User: Which surface of aspartate-semialdehyde dehydrogenase from Rhodobacterales does this 72-residue minibinder cover?

Target: MIRIGLAAAGLALTACAPVSLPERAATPTTRSVTLDEGGVQPSGTPLRIDFGRAQDGVIETMTRLQGAAPVEIARQTECGAGPVTAARWQNGLTLNFLDGDFRGWTMTGPGLSTPQGIFAGMARADMPDADFSGISPGTEFRAGGISGILDERGSEVRMIWAGTTCFQR

Starting binder: QEPEEDPRVFFQGGGVILLFIMSSPEGPRKVLMELSKEEYEELKRLLRKAKTVEEKFRVAQEFKEKVERERQ

Modelled complex:
């Protein structure tokens, strides 16, 4: 035990509070992407990550763009389209691979959007036009080649996807 | 559009998203839940005991409530 702190209340009390509290969190320097009906479009480049590209290259590229490796890569054998390898990131993005090729994506977090501006967690009232008349009416929707589901109350987007997903037969 | 008798199941890397829908005179009733793979296997065991769509739906509702209580 070293020092007894005697704090004298002086005239200069204006410097007591931390002024930078609102900016404590550092923003990651990742490249934004848009999730669309044909794959993934990184911002600021004509380069695309289209369905049909090889699994290892897609995962490597997306690791760079996301700023992190997938938190899990798992083989899922109960899928109707056959075994699917799923690579999942912390932000809720999953990329789905069939026979070693990029075939689909799903997104369950709010950090990435479709070209129509749809993201998981988006309020139903704020959504652009979407078609709710198909499978599971009022819960599942389509918007410009993108599919999704609302939450149980029908108030927010729960998940969006394109291409192949792992549906049970 | 055909009515869904079995759940729509989405395998999401680290878990499973399930949507149960049952037709009723007041319109479709639905249960949406997210489960770990272990929870999904337990739910499947419970569903095998159910004999009707209505029983399966009730099992799903109760299971969702149980899982949500355990996560609090």
């Amino acid at each position: 035990m070293i020092r007894i702190g005697l704090a004298a209340a002086g005239l200069a009390l204006t410097a007591c509070a931390p002024v930078s509290l609102p900016e404590r969190a550092a923003t990651p320097t990742t490249r934004s992407v848009t999730l669309d009906e044909g794959g993934v479009q990184p911002s600021g480049t004509p380069l695309r990550i289209d369905f049909g590209r090889a699994q290892d290259g897609v995962i490597e590229t997306m690791t760079r763009l996301q700023g992190a490796a997938p938190v899990e890569i798992a083989r899922q054998t109960e899928c109707g389209a056959g075994p699917v390898t799923a690579a999942r990131w912390q932000n809720g993005l999953t990329l789905n691979f069939l026979d070693g090729d990029f075939r689909g994506w799903t997104m369950t977090g709010p950090g990435l959007s479709t070209p129509q501006g749809i993201f998981a967690g988006m309020a139903r009232a704020d959504m652009p036009d979407a078609d709710f008349s198909g499978i599971s009416p009022g819960t599942e929707f389509r918007a410009g080649g993108i599919s999704g589901i609302l939450d149980e109350r029908g108030s927010e987007v729960r998940m969006i996807w394109a291409g192949t997903t792992c549906f049970q037969r | 559009q055909e009515p869904e008798e079995d759940p729509r199941v989405f395998f999401q890397g680290g878990g499973v998203i399930l949507l149960f829908i049952m037709s009723s005179p007041e319109g479709p009733r639905k249960v949406l839940m997210e489960l770990s793979k272990e929870e999904y296997e337990e739910l499947k065991r419970l569903l095998r005991k159910a004999k009707t769509v209505e029983e399966k739906f009730r099992v799903a509702q109760e299971f969702k409530e149980k899982v949500e209580r355990e996560r609090q």

Model: It covers a patch of strands and loops, hydrophobic in the middle and charged around the rim. The binder's first strand pairs with the backbone of target Cys166 and Gln168. All structures and binding outcomes here are computed predictions, and none comes from an assay.

User: The first step puts lysine in place of Phe11, phenylalanine in place of Gln12 and arginine in place of Gly15. Binder Phe11 touches target Gln76, Glu78 and Cys166, Gln12 hydrogen-bonds to target Thr94 and Thr106, and Gly15 has no steady partner. Quick sanity check: gain, loss, or wash?

Model: A large predicted gain, making this the running best. Lys11 forms a salt bridge with target Glu78, Phe12 lies against target Arg88, Thr94 and Thr108, and Arg15 also meets Arg88. Charge pairing or aromatic packing could help, but this step cannot separate them.

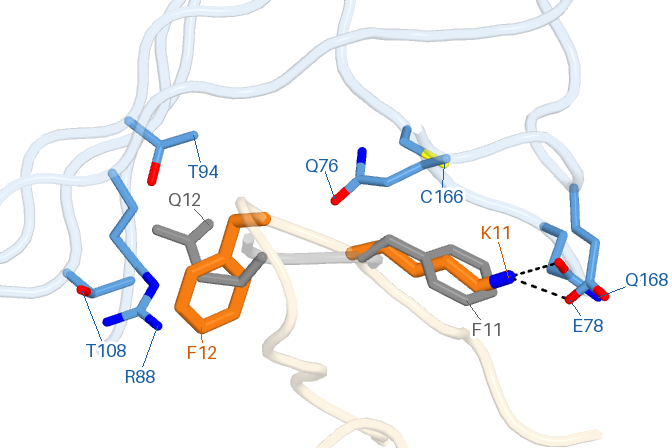
Phenylalanine in place of Gln12 and lysine in place of Phe11, with old side chains gray, new ones orange and target residues, including Glu78 and Thr94, blue. The close-ups each come from a single predicted structure, whose polar contacts are dashed; a bond that most other predictions lack is treated as absent in the text.

User: Binder Lys44, in the first helix, also pairs with target Glu78. Estimate whether histidine in its place improves, impairs, or maintains binding.

Model: It likely impairs it, by a large predicted margin. His44 finds no lasting contact, probably being too short and too weakly charged to keep the salt bridge.

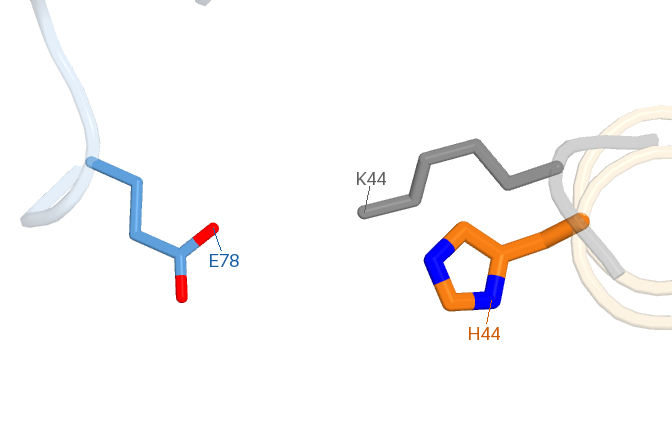
Histidine in place of Lys44, with target Glu78.

User: Binder Phe10 sits among target Ile149, Met159, Trp161 and Phe167. Does tryptophan in its place strengthen or weaken the complex?

Model: It strengthens the modelled complex and is carried forward. Trp10 keeps those partners and adds target Glu140, suggesting that the larger ring fills this hydrophobic patch better.

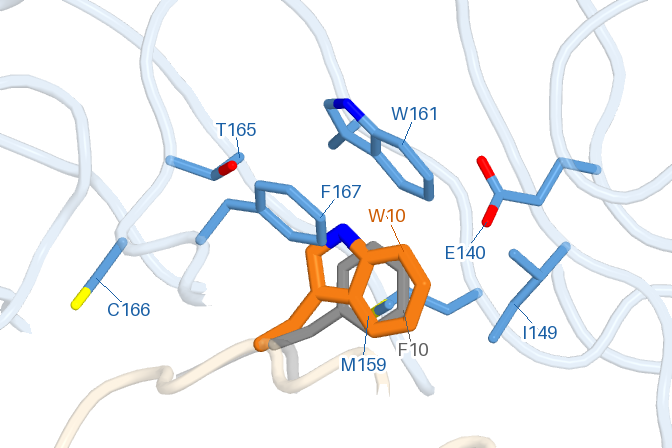
Tryptophan in place of Phe10, with target Glu140, Ile149, Met159, Trp161 and Phe167.

User: Next come isoleucine in place of Pro7, which grazes target Gln168 and Arg169, and serine in place of Gly14, a loop residue brushing target Glu72, Ala74 and Gln76. Should I expect binding to stay intact or change?

Model: Expect a change for the better, and both edits join the running best. Ile7 still makes little contact, while Ser14 hydrogen-bonds to target Glu72 and Arg88. That may anchor the loop, though neither edit is tested alone.

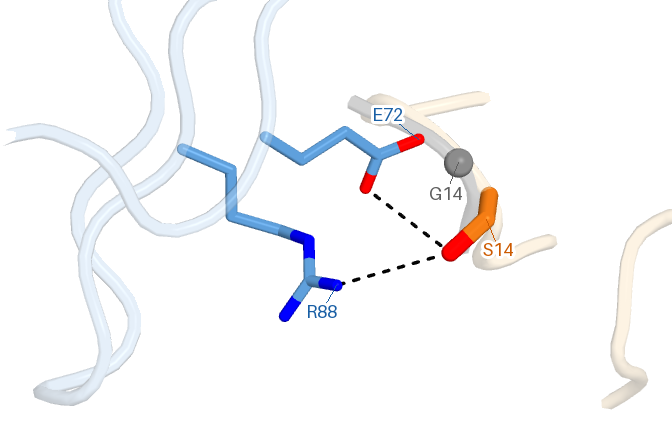
Serine in place of Gly14, with target Glu72 and Arg88.

User: Now take tyrosine in place of Val9, methionine in place of Trp10 and isoleucine in place of Lys30. The old residues meet, respectively, the target's Gln168 backbone, its hydrophobic patch, and its Ile135 and Pro137. Gain, loss, or wash?

Model: A predicted wash, so the running best stands. Tyr9 rests against target Gln168 and Arg169, Met10 lacks the contacts with target Glu140 and Trp161, and Ile30 shifts to target Thr139 and Glu152. Gains and losses may cancel.

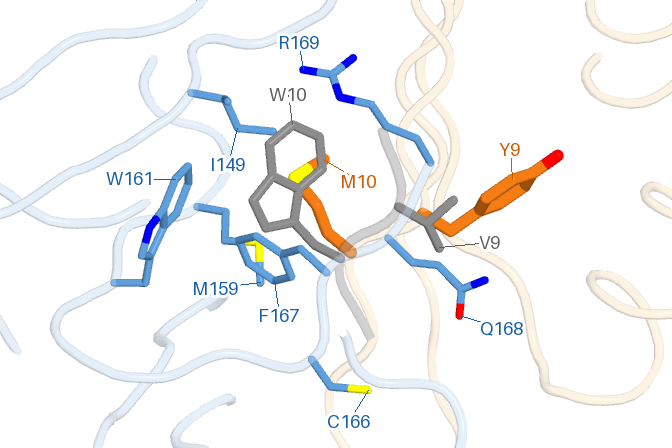
Methionine in place of Trp10 and tyrosine in place of Val9, with target Met159, Phe167, Gln168 and Arg169.

User: Binder Lys11 pairs with target Glu78 and bonds to the Cys166 backbone. Would phenylalanine in its place improve, impair, or maintain binding?

Model: It is predicted to maintain it, and Lys11 stays. Phe11 keeps the backbone bond and touches target Glu78, Cys166 and Gln168. This salt bridge seems replaceable, so the first step's gain probably owes more to position 12 or 15.

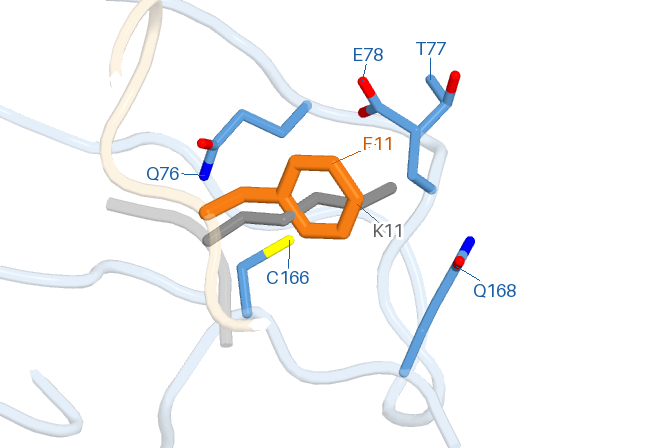
Phenylalanine in place of Lys11, with target Glu78, Cys166 and Gln168.

User: Consider phenylalanine in place of Trp10, methionine in place of Leu32 and valine in place of Glu68. Trp10 fills the hydrophobic patch, Leu32 touches target Pro137 and Glu152, and Glu68 sits near that same negative glutamate. Is the complex stronger or weaker?

Model: Neither, in the prediction, and nothing is kept. Phe10 loses target Glu140 and Trp161, Met32 spreads over target Ile149, Asp151, Glu152 and Arg158, and Val68 has no steady partner. Added packing and less repulsion may offset the smaller ring.

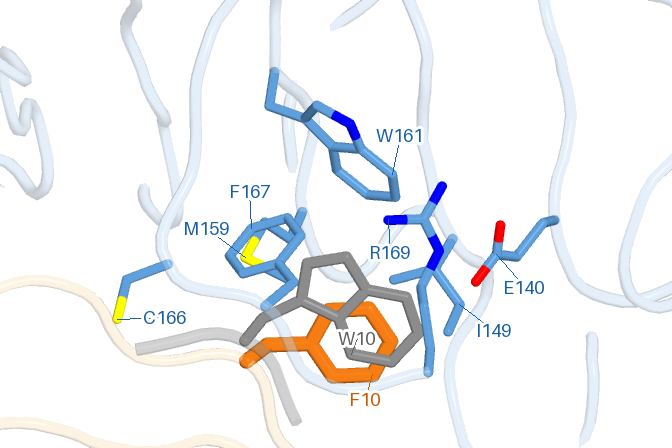
Phenylalanine in place of Trp10, with target Ile149, Met159, Phe167 and Arg169.

User: What about leucine in place of Gly13, whose backbone bonds to target Gln76, with asparagine in place of Leu32, beside target Pro137 and Glu152? Is binding left intact?

Model: It is predicted to change for the worse. Leu13 adds packing around target Ala74, and Asn32 hydrogen-bonds to target Leu150 and Arg158, but binder Glu34 loses its salt bridge to Arg158. That loss, or strain in a loop suited to glycine, may outweigh the additions.

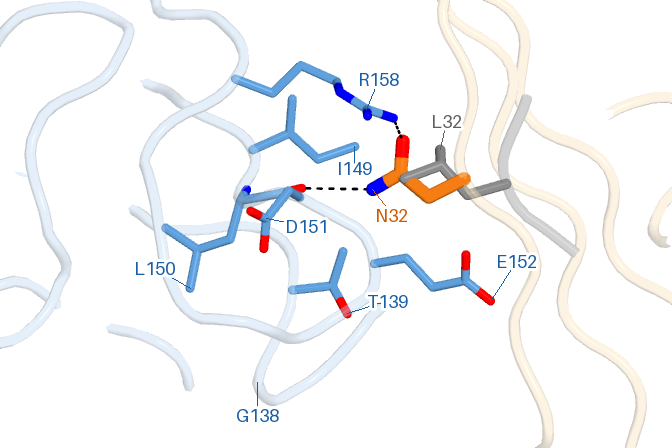
Asparagine in place of Leu32, with target Leu150, Asp151, Glu152 and Arg158.

User: Quick check on tyrosine in place of Lys11, the partner of target Glu78, plus tryptophan in place of Pro28, which skims target Ile135: gain, loss, or wash?

Model: A computed wash, so neither is kept. Tyr11 retains the backbone pairing and hydrogen-bonds to target Gln168, while Trp28 leans on target Pro137. These contacts may merely make up for the lysine's salt bridge.

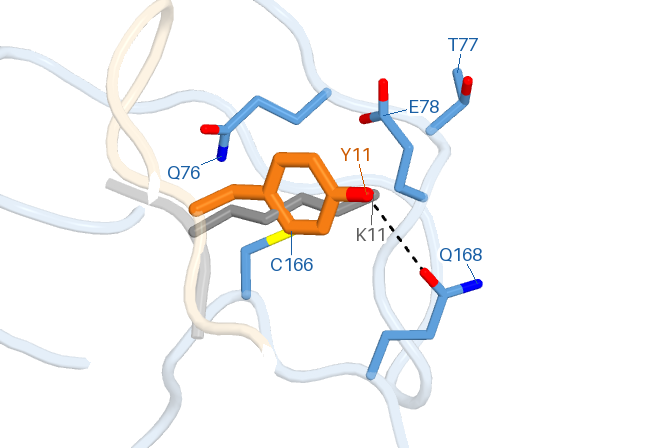
Tyrosine in place of Lys11, with target Glu78, Cys166 and Gln168.

User: Estimate the effect of tyrosine in place of Arg8, phenylalanine in place of Gly13 and leucine in place of Lys30. Arg8 forms a salt bridge with target Glu140, and the others hydrogen-bond to target Gln76 and Ile135, respectively.

Model: Predicted binding is greatly impaired. Tyr8 and Leu30 trade their polar links for packing. Phe13 presses on target Glu72, Ile73 and Ala74, while binder Ser14 loses its backbone bond to Glu72 and its bond to target Arg88. Lost polar anchors are a plausible cause.

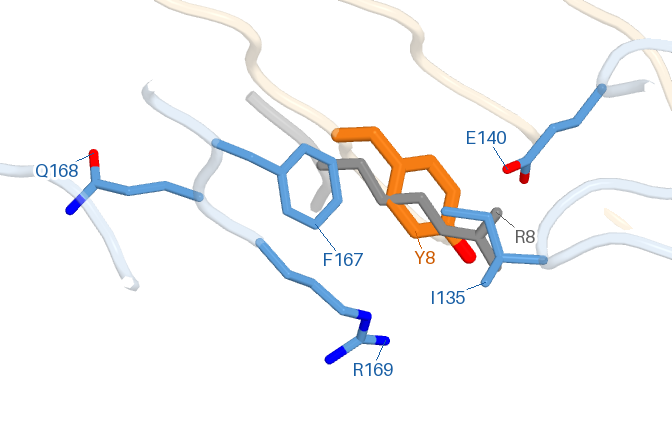
Tyrosine in place of Arg8, with target Ile135, Glu140, Phe167 and Arg169.

User: Binder Trp10 spans the hydrophobic patch out to target Glu140. Does phenylalanine in its place, alone, strengthen or weaken the complex?

Model: It weakens the modelled complex. Phe10 holds target Met159, Trp161 and Phe167 but misses Glu140 and Ile149, supporting the idea that tryptophan's reach matters.

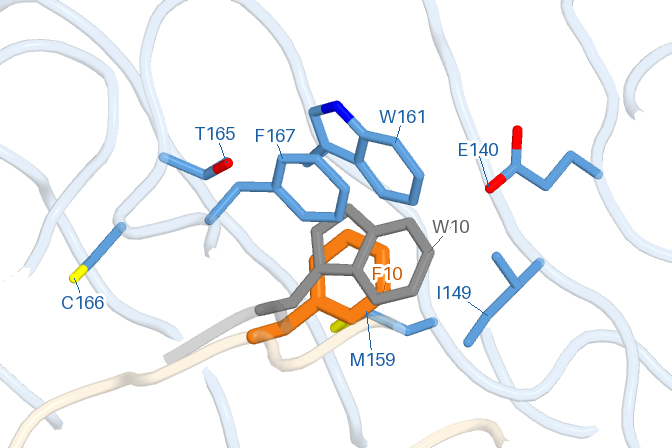
Phenylalanine in place of Trp10, with target Glu140, Ile149, Met159 and Trp161.

User: This step has leucine in place of Ile7, tyrosine in place of Trp10 and asparagine in place of Lys11. The originals graze target Gln168 and Arg169, fill the patch and pair with target Glu78, respectively. Should I expect a change?

Model: Expect binding to stay intact, with the running best unchanged. Leu7 hardly engages, Tyr10 covers the patch and hydrogen-bonds to target Glu140, and Asn11 bonds to the backbone of target Cys166. Tyrosine's hydroxyl may supply reach that phenylalanine lacks.

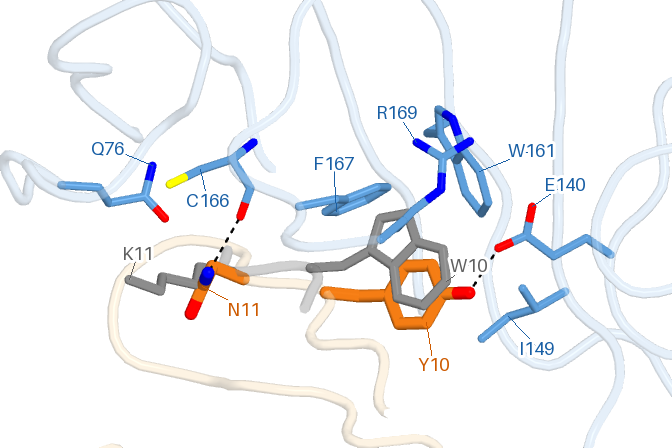
Tyrosine in place of Trp10 and asparagine in place of Lys11, with target Glu140, Trp161 and Cys166.

User: Take arginine in place of both Lys11 and Lys44, which pair with target Glu78, and phenylalanine in place of Leu19, which touches target Gly138. Gain, loss, or wash?

Model: A predicted wash, and none is carried forward. Both arginines keep the salt bridges, suggesting that either long, positive side chain serves. Phe19 meets target Thr139 and Glu152 without evident benefit.

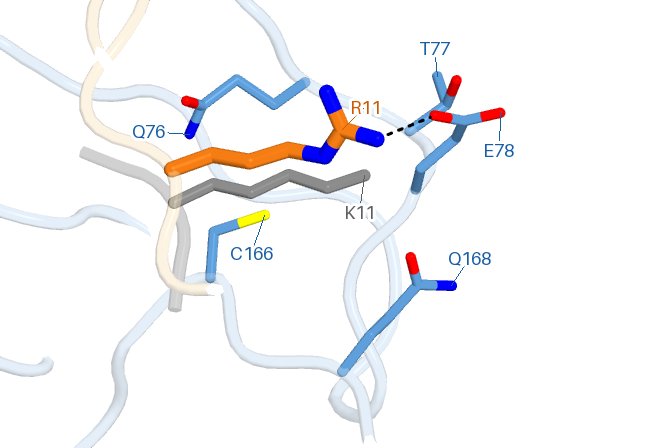
Arginine in place of Lys11, with target Glu78 and Cys166.

User: Binder Leu19 rests on target Gly138, and Lys64, in the binder's second helix, pairs with target Glu152. Estimate how binding fares with histidine in place of Leu19 and tyrosine in place of Lys64.

Model: It is predicted to suffer. His19 touches target Ile149, Tyr64 has no stable contact, and binder Trp10 and Ile17 lose target Ile149 and Met159, respectively. Either disturbed packing or the missing salt bridge could be responsible.

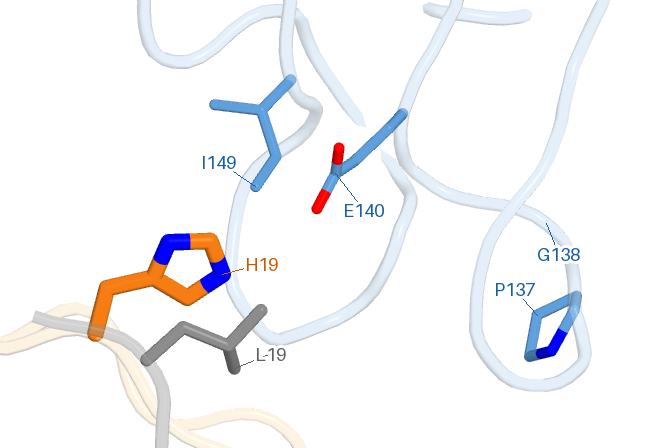
Histidine in place of Leu19, with target Gly138 and Ile149.

User: Now try glutamate in place of Phe12, lysine in place of Ser14 and glutamate in place of Arg15. Phe12 covers target Thr94, Thr108 and Met159, Ser14 bonds to target Glu72 and Arg88, and Arg15 just reaches that arginine. Stronger or weaker?

Model: Far weaker, as modelled. Glu12 bonds to target Thr94 and Glu15 pairs with target Arg158, but Lys14 has no steady partner and binder Gly13 loses target Gln76. The loop probably loses its hold, and a charge against target Met159 may add a cost.

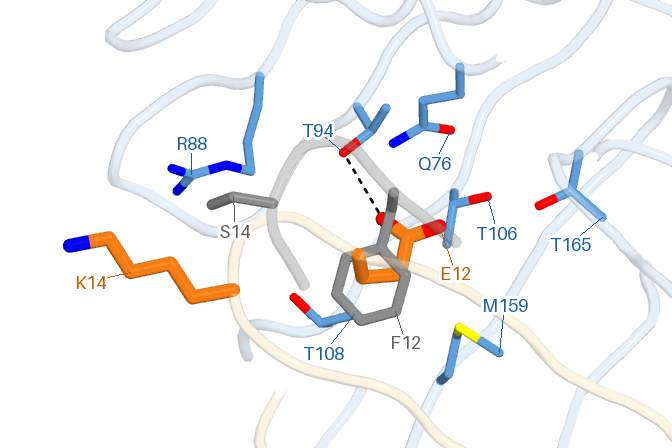
Glutamate in place of Phe12 and lysine in place of Ser14, with target Arg88, Thr94 and Met159.

User: Suppose tyrosine goes in place of Val9, Pro28 and Lys64, which respectively bond to target Gln168, skim Ile135 and pair with Glu152. Does binding stay intact or change?

Model: Predicted binding changes greatly for the worse. Tyr9 keeps its backbone bond, Tyr28 makes no lasting contact, and Tyr64 only rests against target Glu152. Both steps that remove Lys64 fare badly, which points to its salt bridge without isolating it.

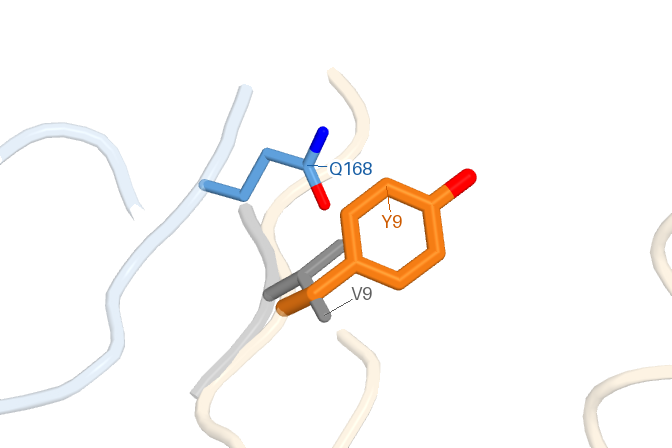
Tyrosine in place of Val9, with target Gln168.

User: Quick check on valine in place of Pro28, which lightly brushes target Ile135: gain, loss, or wash?

Model: A computed wash, so Pro28 stays. Val28 has no steady contact, suggesting that this position contributes little.

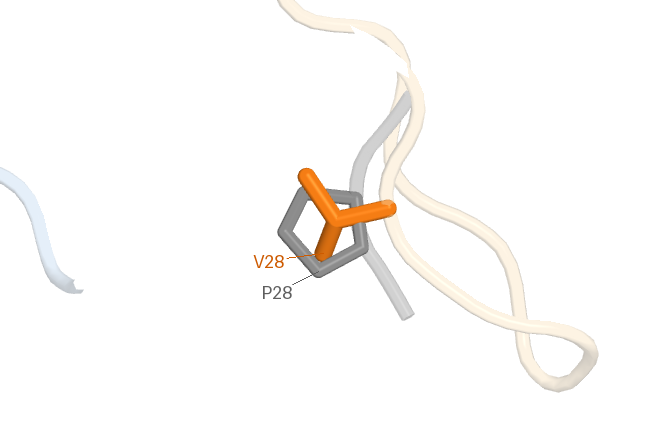
Valine in place of Pro28, with the old binder laid onto the new pose and no target residue close enough to draw.

User: Which design is best overall?

Model: The running best from the fourth step, predicted to bind far better than the start. It carries Ile7, Trp10, Lys11, Phe12, Ser14 and Arg15.

Final binder: QEPEEDIRVWKFGSRVILLFIMSSPEGPRKVLMELSKEEYEELKRLLRKAKTVEEKFRVAQEFKEKVERERQ

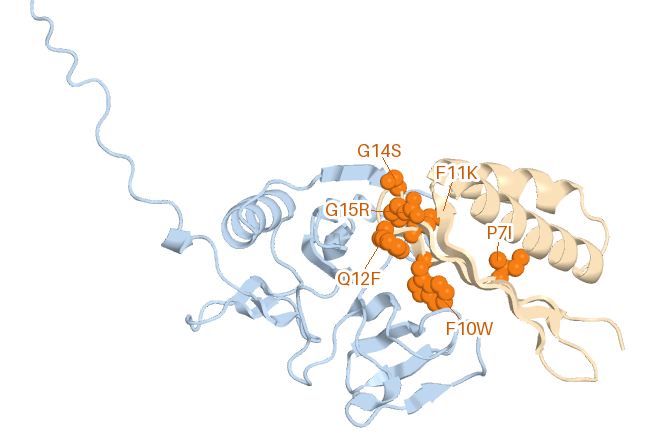
The whole final complex, with the target pale blue, the binder pale orange and side chains that differ from the start as orange spheres.

User: What does this target want from a binder?

Model: The predictions favor a strand whose positions 9 and 11 pair with the backbone of target Gln168 and Cys166, with considerable side-chain freedom at 11. Binder position 10 prefers a large aromatic, tryptophan over phenylalanine, on the patch around target Met159. Binder position 44 needs a long, positive side chain for target Glu78.

Less certainly, because the edits come in groups, they favor phenylalanine at binder position 12, glycine at 13, serine at 14, and positive charges at 8 and 64 facing target Glu140 and Glu152. They argue against crowding the loop at 13 and 14, or trading the salt bridges at 8, 44 and 64 for neutral rings.